User: The target is a bacterial N-acetyltransferase, possibly a single domain of it: MKTLPGKYASPEGRLIIAEYNSEIAGCVAVKKIGEGVCEMKRLYVRPKFRGKKIGRMLAERIVADASDIGYDLMRLDTLERLKEAISLYRSMGFKETTAYVYNPIEDVVYMELKLNS

The starting nanobody, numbered sequentially along the chain, is: EVQLQESGGGLVQAGGSLRLSCAASGRISSKYIKGWFRQAPGKEREFVAEIDNDVSLMYYADSVKGRFTISRDNAKNTVYLQMNSLKPEDTAVYYCAARKYYPEGRKYWGQGTQVTVSS

Folding the sequences together gives this model.
Amino acid sequence: MKTLPGKYASPEGRLIIAEYNSEIAGCVAVKKIGEGVCEMKRLYVRPKFRGKKIGRMLAERIVADASDIGYDLMRLDTLERLKEAISLYRSMGFKETTAYVYNPIEDVVYMELKLNS
Amino acid sequence: EVQLQESGGGLVQAGGSLRLSCAASGRISSKYIKGWFRQAPGKEREFVAEIDNDVSLMYYADSVKGRFTISRDNAKNTVYLQMNSLKPEDTAVYYCAARKYYPEGRKYWGQGTQVTVSS
């Protein structure tokens, strides 16, 4: 059966699903990766629904949820070519950082955001 | 004073349904993004569902997707949460919340309504 929600399940993780006109439009998740540290994963908006601010709303919701859980730091990795995603993260205050996990894929950018300052 | 008022909570058997309502008043207009959060004893508050001021756009925690439906009636300045196929793990105090945008400095909260799902 589906195992995706298990590592994103309450109390330490979250998985948020967006609907537009009763269709699934996108999702985002967060999971714990260390004491007080979480990782944003799987931010995705289906191409049909892009341009409707859904990606920003999902990212903002998951950051708020991570802060409500009590995390101090949120990290993410993304592909360098995903310029719109990187621009969104910068606008939310994420900053580039060094790798926090091993990832053999080239062109990966690591970013982080302080929560609860 | 009270700007968000929840109602509709209660005791229900597993598999049952409840509909929560949250009436907004005062400065909390229909342009606010409204949603539901819940808190079980000894646990942190968690997001359940949120509806944009564009009523075509809703957000759900995965744990409730497909069972819970958020909706709003702007004429009554009221938001609803239809909860179907209830499980014991849905037992919590349910809070209505309202906000404009991130990062808005203030989020408004209701006083909460208890939902208890017995097996």

Advisor: All the structures and binding outcomes here come from a model, and none is measured.

User: What happens with D to L at position 54?

Advisor: Computed binding goes down sharply. The binder's D54, in CDR2, only grazes the target's Y20, yet with leucine the model finds no reliable pose. So little contact does not explain the loss, though aspartate may help shape the loop. The starting design remains the baseline.

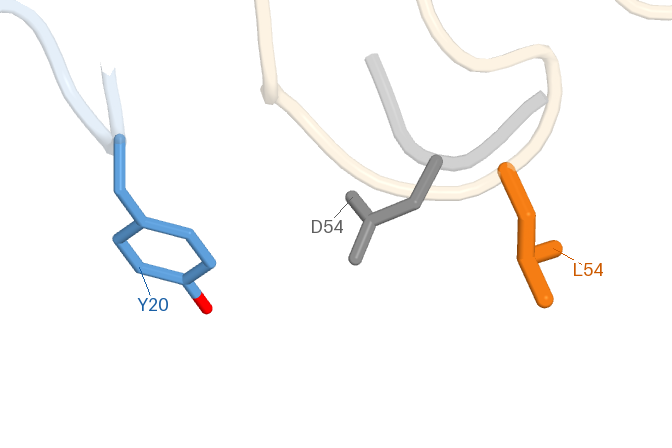
D to L at position 54 beside the target's Y20, overlaid on the earlier pose, with the old side chain gray, the new one orange and target residues blue. Only one of the repeated predictions is pictured each time, with dashes for its possible hydrogen bonds; the text follows the consensus of the predictions, so the two can differ.

User: And S to H at position 56?

Advisor: The predicted effect is positive, and this candidate becomes the baseline. In CDR2, serine rests against the target's Y20 and forms backbone and side-chain hydrogen bonds with N21. Histidine keeps the backbone bond and lies against both residues, so its larger surface may cover this patch better.

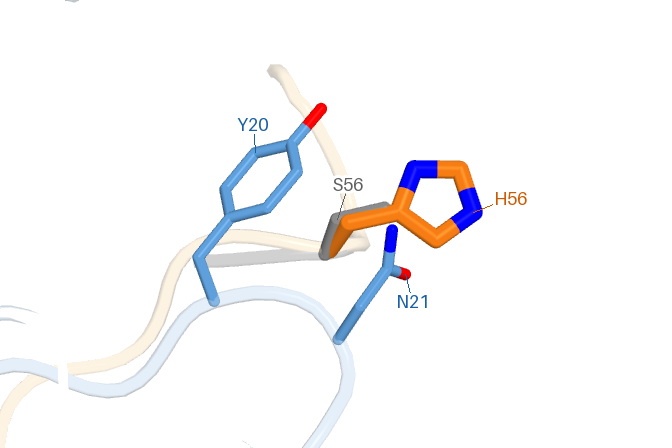
S to H at position 56, with the target's Y20 and N21.

User: How about M to E at position 58 with Y to N at position 102?

Advisor: This candidate is far inferior by the score. The binder's residue 58 keeps its backbone hydrogen bond to the target's E19, but glutamate brings a like charge close to it. In CDR3, Y102 lies against the target's R56 and E60, whereas asparagine makes no lasting contact. Repulsion and lost packing could both contribute.

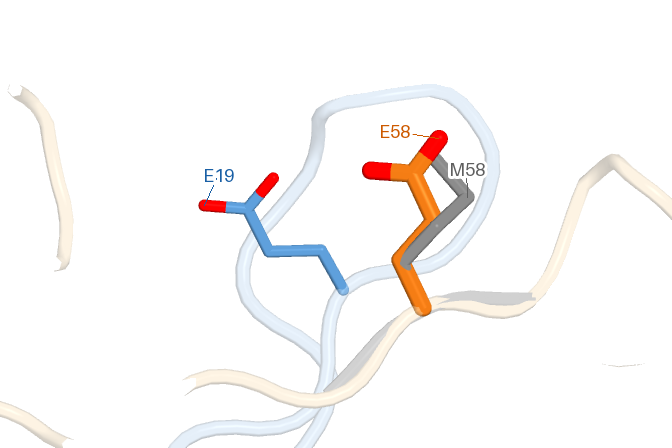
M to E at position 58, with the target's E19.

User: What about Y to L at position 59 with Y to F at position 101?

Advisor: Computed binding goes up, and both mutations join the baseline. Tyrosine 59, in CDR2, touches the target's A18, M57 and L58; leucine also reaches I16 and R61, apparently suiting this largely nonpolar patch between strand and helix. In CDR3, tyrosine 101 touches the target's M57, while phenylalanine extends to K53, R56 and E60 as well. The binder's E50, D52 and L57 gain contact with that methionine as I33 loses it. Neither mutation can be credited alone.

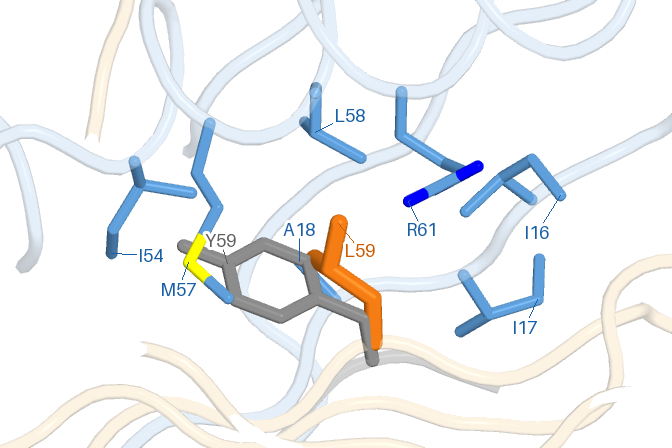
Y to L at position 59, with the target's I16, I17, A18, I54, M57, L58 and R61.

User: What does L to K at position 59 do?

Advisor: It is predicted to weaken binding greatly, and no dependable pose emerges. Lysine would put a positive charge among the target's I16, A18, M57 and L58, close to the positive R61, which is probably costly. Leucine stays.

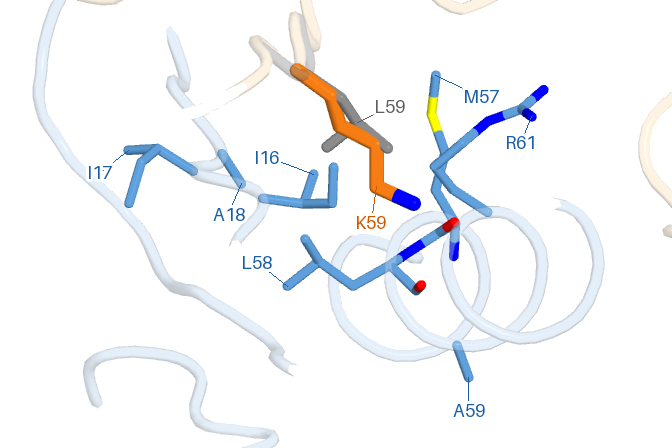
L to K at position 59, overlaid on the earlier pose, with the target's I16, I17, A18, M57, L58, A59 and R61.

User: And L to V at position 57?

Advisor: Computed binding is about unchanged, so the baseline keeps leucine. Both side chains nestle against the target's Y20, I54 and M57, suggesting that a smaller hydrophobic residue can serve at this CDR2 position.

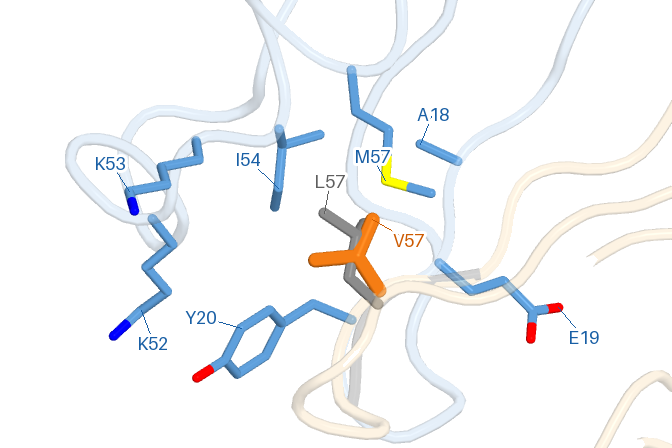
L to V at position 57, with the target's A18, Y20, I54, M57 and their neighbors.

User: How does L to D at position 57 fare?

Advisor: The predicted effect is strongly negative. The model cannot place this candidate with confidence. Aspartate is short and charged, and shielding it from water against the target's Y20, I54 and M57 is likely unfavorable.

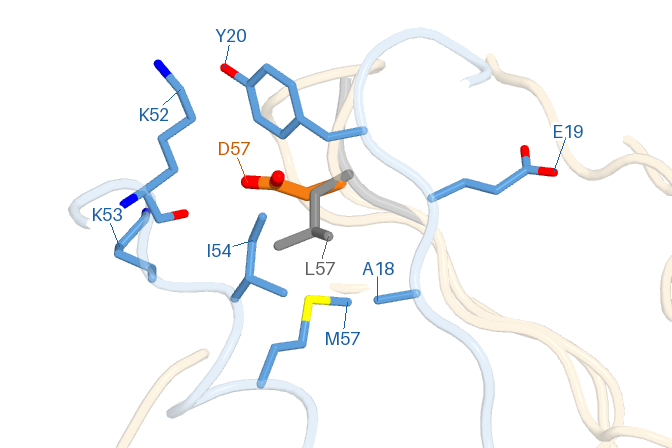
L to D at position 57, overlaid on the earlier pose, with target residues including Y20, I54 and M57.

User: What about L to I at position 59?

Advisor: By the score it is roughly level with the baseline, which keeps leucine. Isoleucine meets the same target residues, I16, A18, M57, L58 and R61, although the binder's E50 slips off the target's M57. The patch seems to accept either branching pattern.

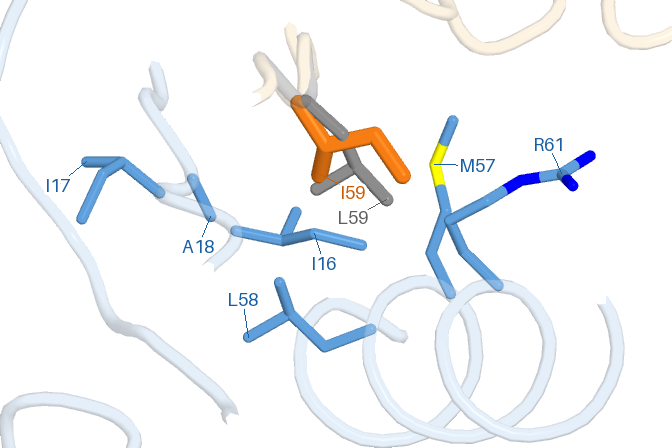
L to I at position 59, with the target's I16, I17, A18, M57, L58 and R61.

User: And F to Y at position 101 with Y to I at position 102?

Advisor: The predicted effect is about neutral, and neither mutation is kept. Tyrosine 101 still covers the target's R56, M57 and E60 but leaves K53. Isoleucine 102 retains the backbone-mediated hydrogen bonds to R56 and E60 and the packing against E60 and M92, losing S91. Bulky, uncharged side chains may be enough to preserve most of this CDR3 contact.

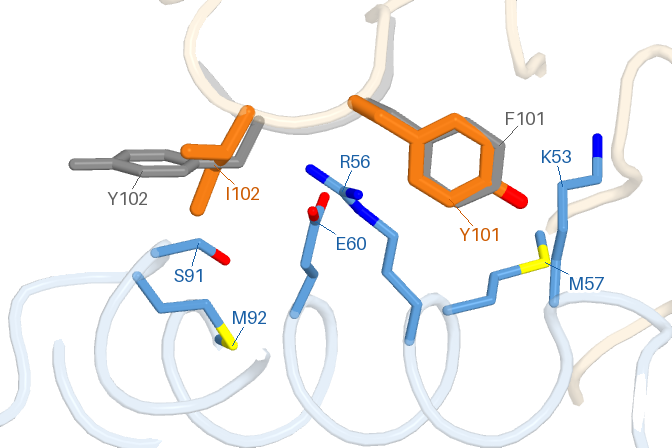
F to Y at position 101 and Y to I at position 102, with the target's K53, R56, M57, E60, S91 and M92.

User: What happens with L to Q at position 57?

Advisor: Computed binding goes down steeply, with no trustworthy pose. Glutamine is uncharged and near leucine in size, so polarity itself appears to be a poor match for the target's Y20, I54 and M57.

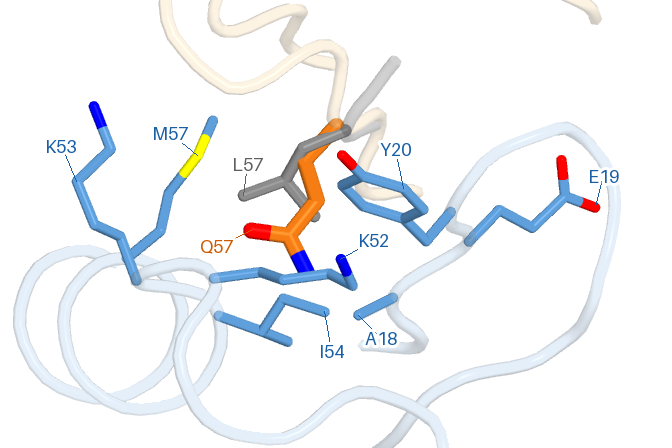
L to Q at position 57, overlaid on the earlier pose, with target residues including Y20, I54 and M57.

User: How about L to E at position 59 with F to L at position 101?

Advisor: The pair is predicted to weaken binding severely, and its placement is uncertain. Glutamate brings charge to the nonpolar patch around the target's I16 and L58, as lysine did. Leucine 101 removes the ring that spans the target's K53, R56, M57 and E60. Their separate effects are unknown.

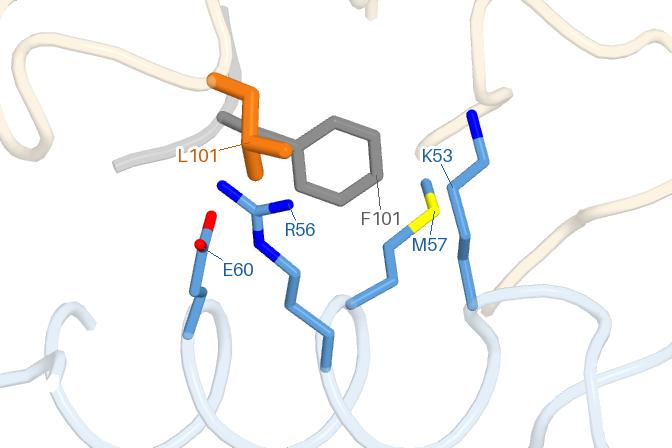
F to L at position 101, overlaid on the earlier pose, with the target's K53, R56, M57 and E60.

User: And L to E at position 57 with F to L at position 101?

Advisor: By the score this candidate is greatly inferior, and it has no reliable pose. Given the aspartate and glutamine results, glutamate against the target's Y20, I54 and M57 could account for the loss, so little can be concluded about leucine 101.

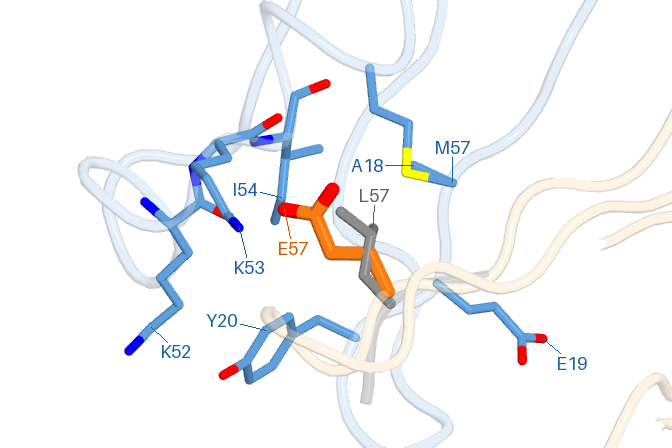
L to E at position 57, overlaid on the earlier pose, with target residues including Y20, I54 and M57.

User: What does L to R at position 57 do?

Advisor: Computed binding goes down a long way, and the model settles on no clear pose. Arginine replaces leucine's compact hydrophobic contact with a long, charged side chain. The spot by the target's I54 appears to disfavor either sign of charge.

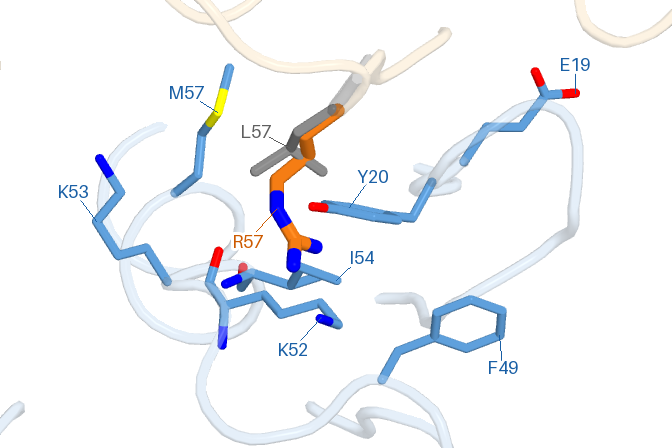
L to R at position 57, overlaid on the earlier pose, with target residues including Y20, K53, I54 and M57.

User: What about H to T at position 56?

Advisor: Predicted binding hardly moves, and histidine stays. In the current baseline, histidine also forms a side-chain hydrogen bond with the target's N21. Threonine lacks it but keeps the backbone bond and the contact with Y20, so neither that extra bond nor a ring seems essential.

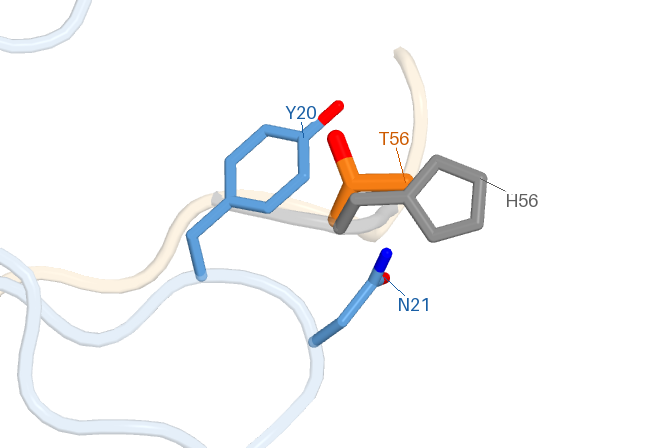
H to T at position 56, with the target's Y20 and N21.

User: And L to Y at position 59 with F to K at position 101?

Advisor: The predicted effect is heavily negative. Tyrosine 59 gives up the target's I16 and R61, and lysine 101 touches only M57. The binder's E50, D52 and L57 also lose contact with that methionine. Poorer packing and a positive charge near the target's K53 and R56 may both play a part.

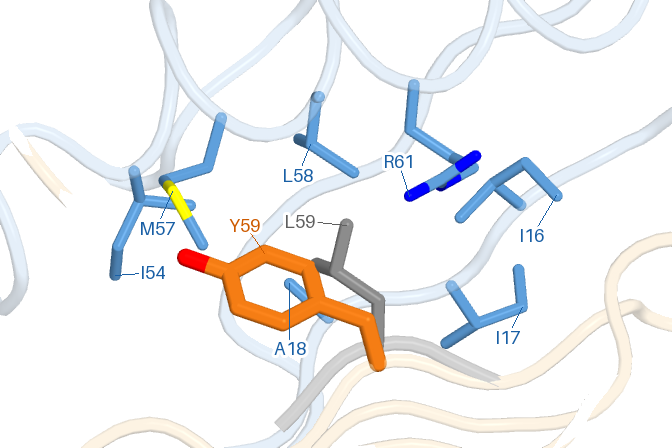
L to Y at position 59, with the target's I16, I17, A18, I54, M57, L58 and R61.

User: How does H to N at position 56 with L to R at position 57 fare?

Advisor: It is much inferior by the score and cannot be placed reliably. Arginine 57 alone gives a similar result, so this says little about asparagine beside the target's Y20 and N21, except that it does not compensate.

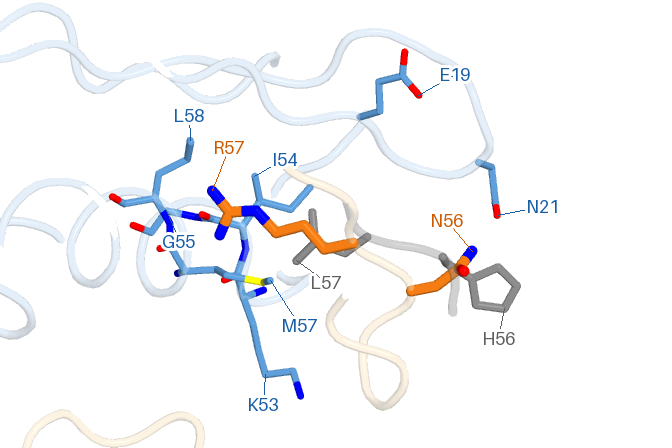
H to N at position 56 and L to R at position 57, overlaid on the earlier pose, with target residues including E19, N21, I54 and M57.

User: What about E to W at position 50 with Y to I at position 102?

Advisor: Together they are predicted to weaken binding greatly. The binder's E50, in CDR2, forms a salt bridge with the target's R61 and rests on M57; tryptophan only brushes them. Isoleucine 102 loses stable contact too. Since it is tolerated alongside tyrosine 101, suspicion falls on the bulky tryptophan and lost salt bridge, though neither mutation is tested alone.

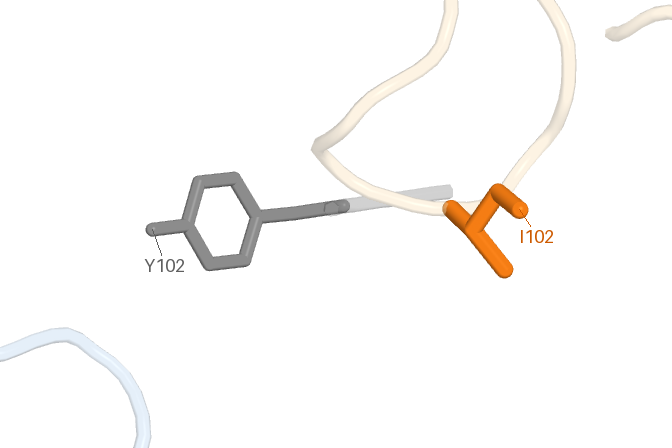
Y to I at position 102, with the old binder overlaid on the new pose and no target residue near enough to draw.

User: And M to Y at position 58 with Y to S at position 102?

Advisor: Computed binding goes down. Tyrosine 58 keeps the backbone bond to the target's E19, but serine 102 no longer holds R56, E60, S91 or M92. The binder's Y60 loses packing on the target's E19, and F101 on the target's E60. A new salt bridge from the binder's E44 to the target's R14 apparently does not make up for this. Lost CDR3 contact is a plausible cause, but is not isolated.

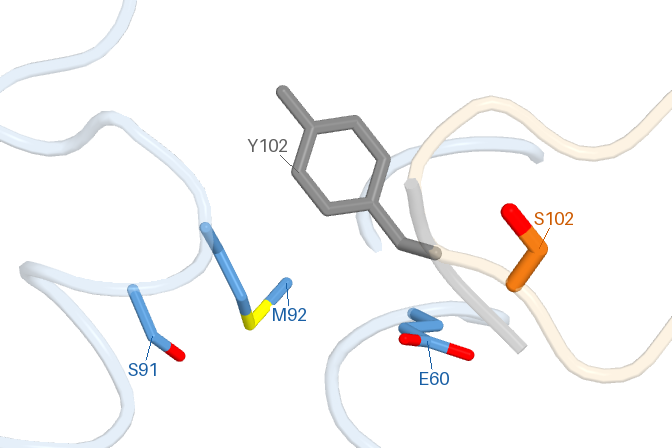
Y to S at position 102, with the target's E60, S91 and M92.

User: Which design is best overall?

Advisor: The baseline carrying S to H at position 56, Y to L at position 59 and Y to F at position 101. It is far superior to the start by the score, and its interface is modelled with confidence: EVQLQESGGGLVQAGGSLRLSCAASGRISSKYIKGWFRQAPGKEREFVAEIDNDVHLMLYADSVKGRFTISRDNAKNTVYLQMNSLKPEDTAVYYCAARKFYPEGRKYWGQGTQVTVSS

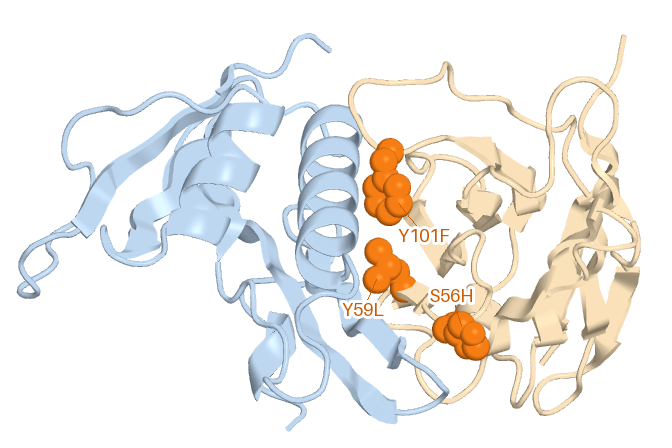
The whole final complex, with the target pale blue, the binder pale orange and the side chains that differ from the start as orange spheres.

User: What does this target want from a binder?

Advisor: The predictions favor a binder that pairs with the target's strand and packs against the neighboring helix. Binder positions 56, 58, 60 and 62 form backbone hydrogen bonds with the target's N21, E19, I17 and L15, respectively. Beside them, the binder's 57 and 59 cover the nonpolar surface around the target's M57. Both favor aliphatic side chains: leucine or valine at 57, and leucine or isoleucine at 59. Histidine or threonine suits 56.

In CDR3, the predictions favor an aromatic ring at 101 and a bulky residue at 102, with phenylalanine and tyrosine in the best design. That design also has salt bridges from the binder's E50, D52, K65 and R99 to the target's R61, K53, E19 and E60, respectively, though none is tested alone.

The clearest things to avoid are polar or charged residues at the binder's 57, charge at 59 and leucine at 54. With less certainty, because they appear only in paired mutations, the predictions also disfavor tryptophan at 50, glutamate at 58, lysine at 101 and small polar residues at 102.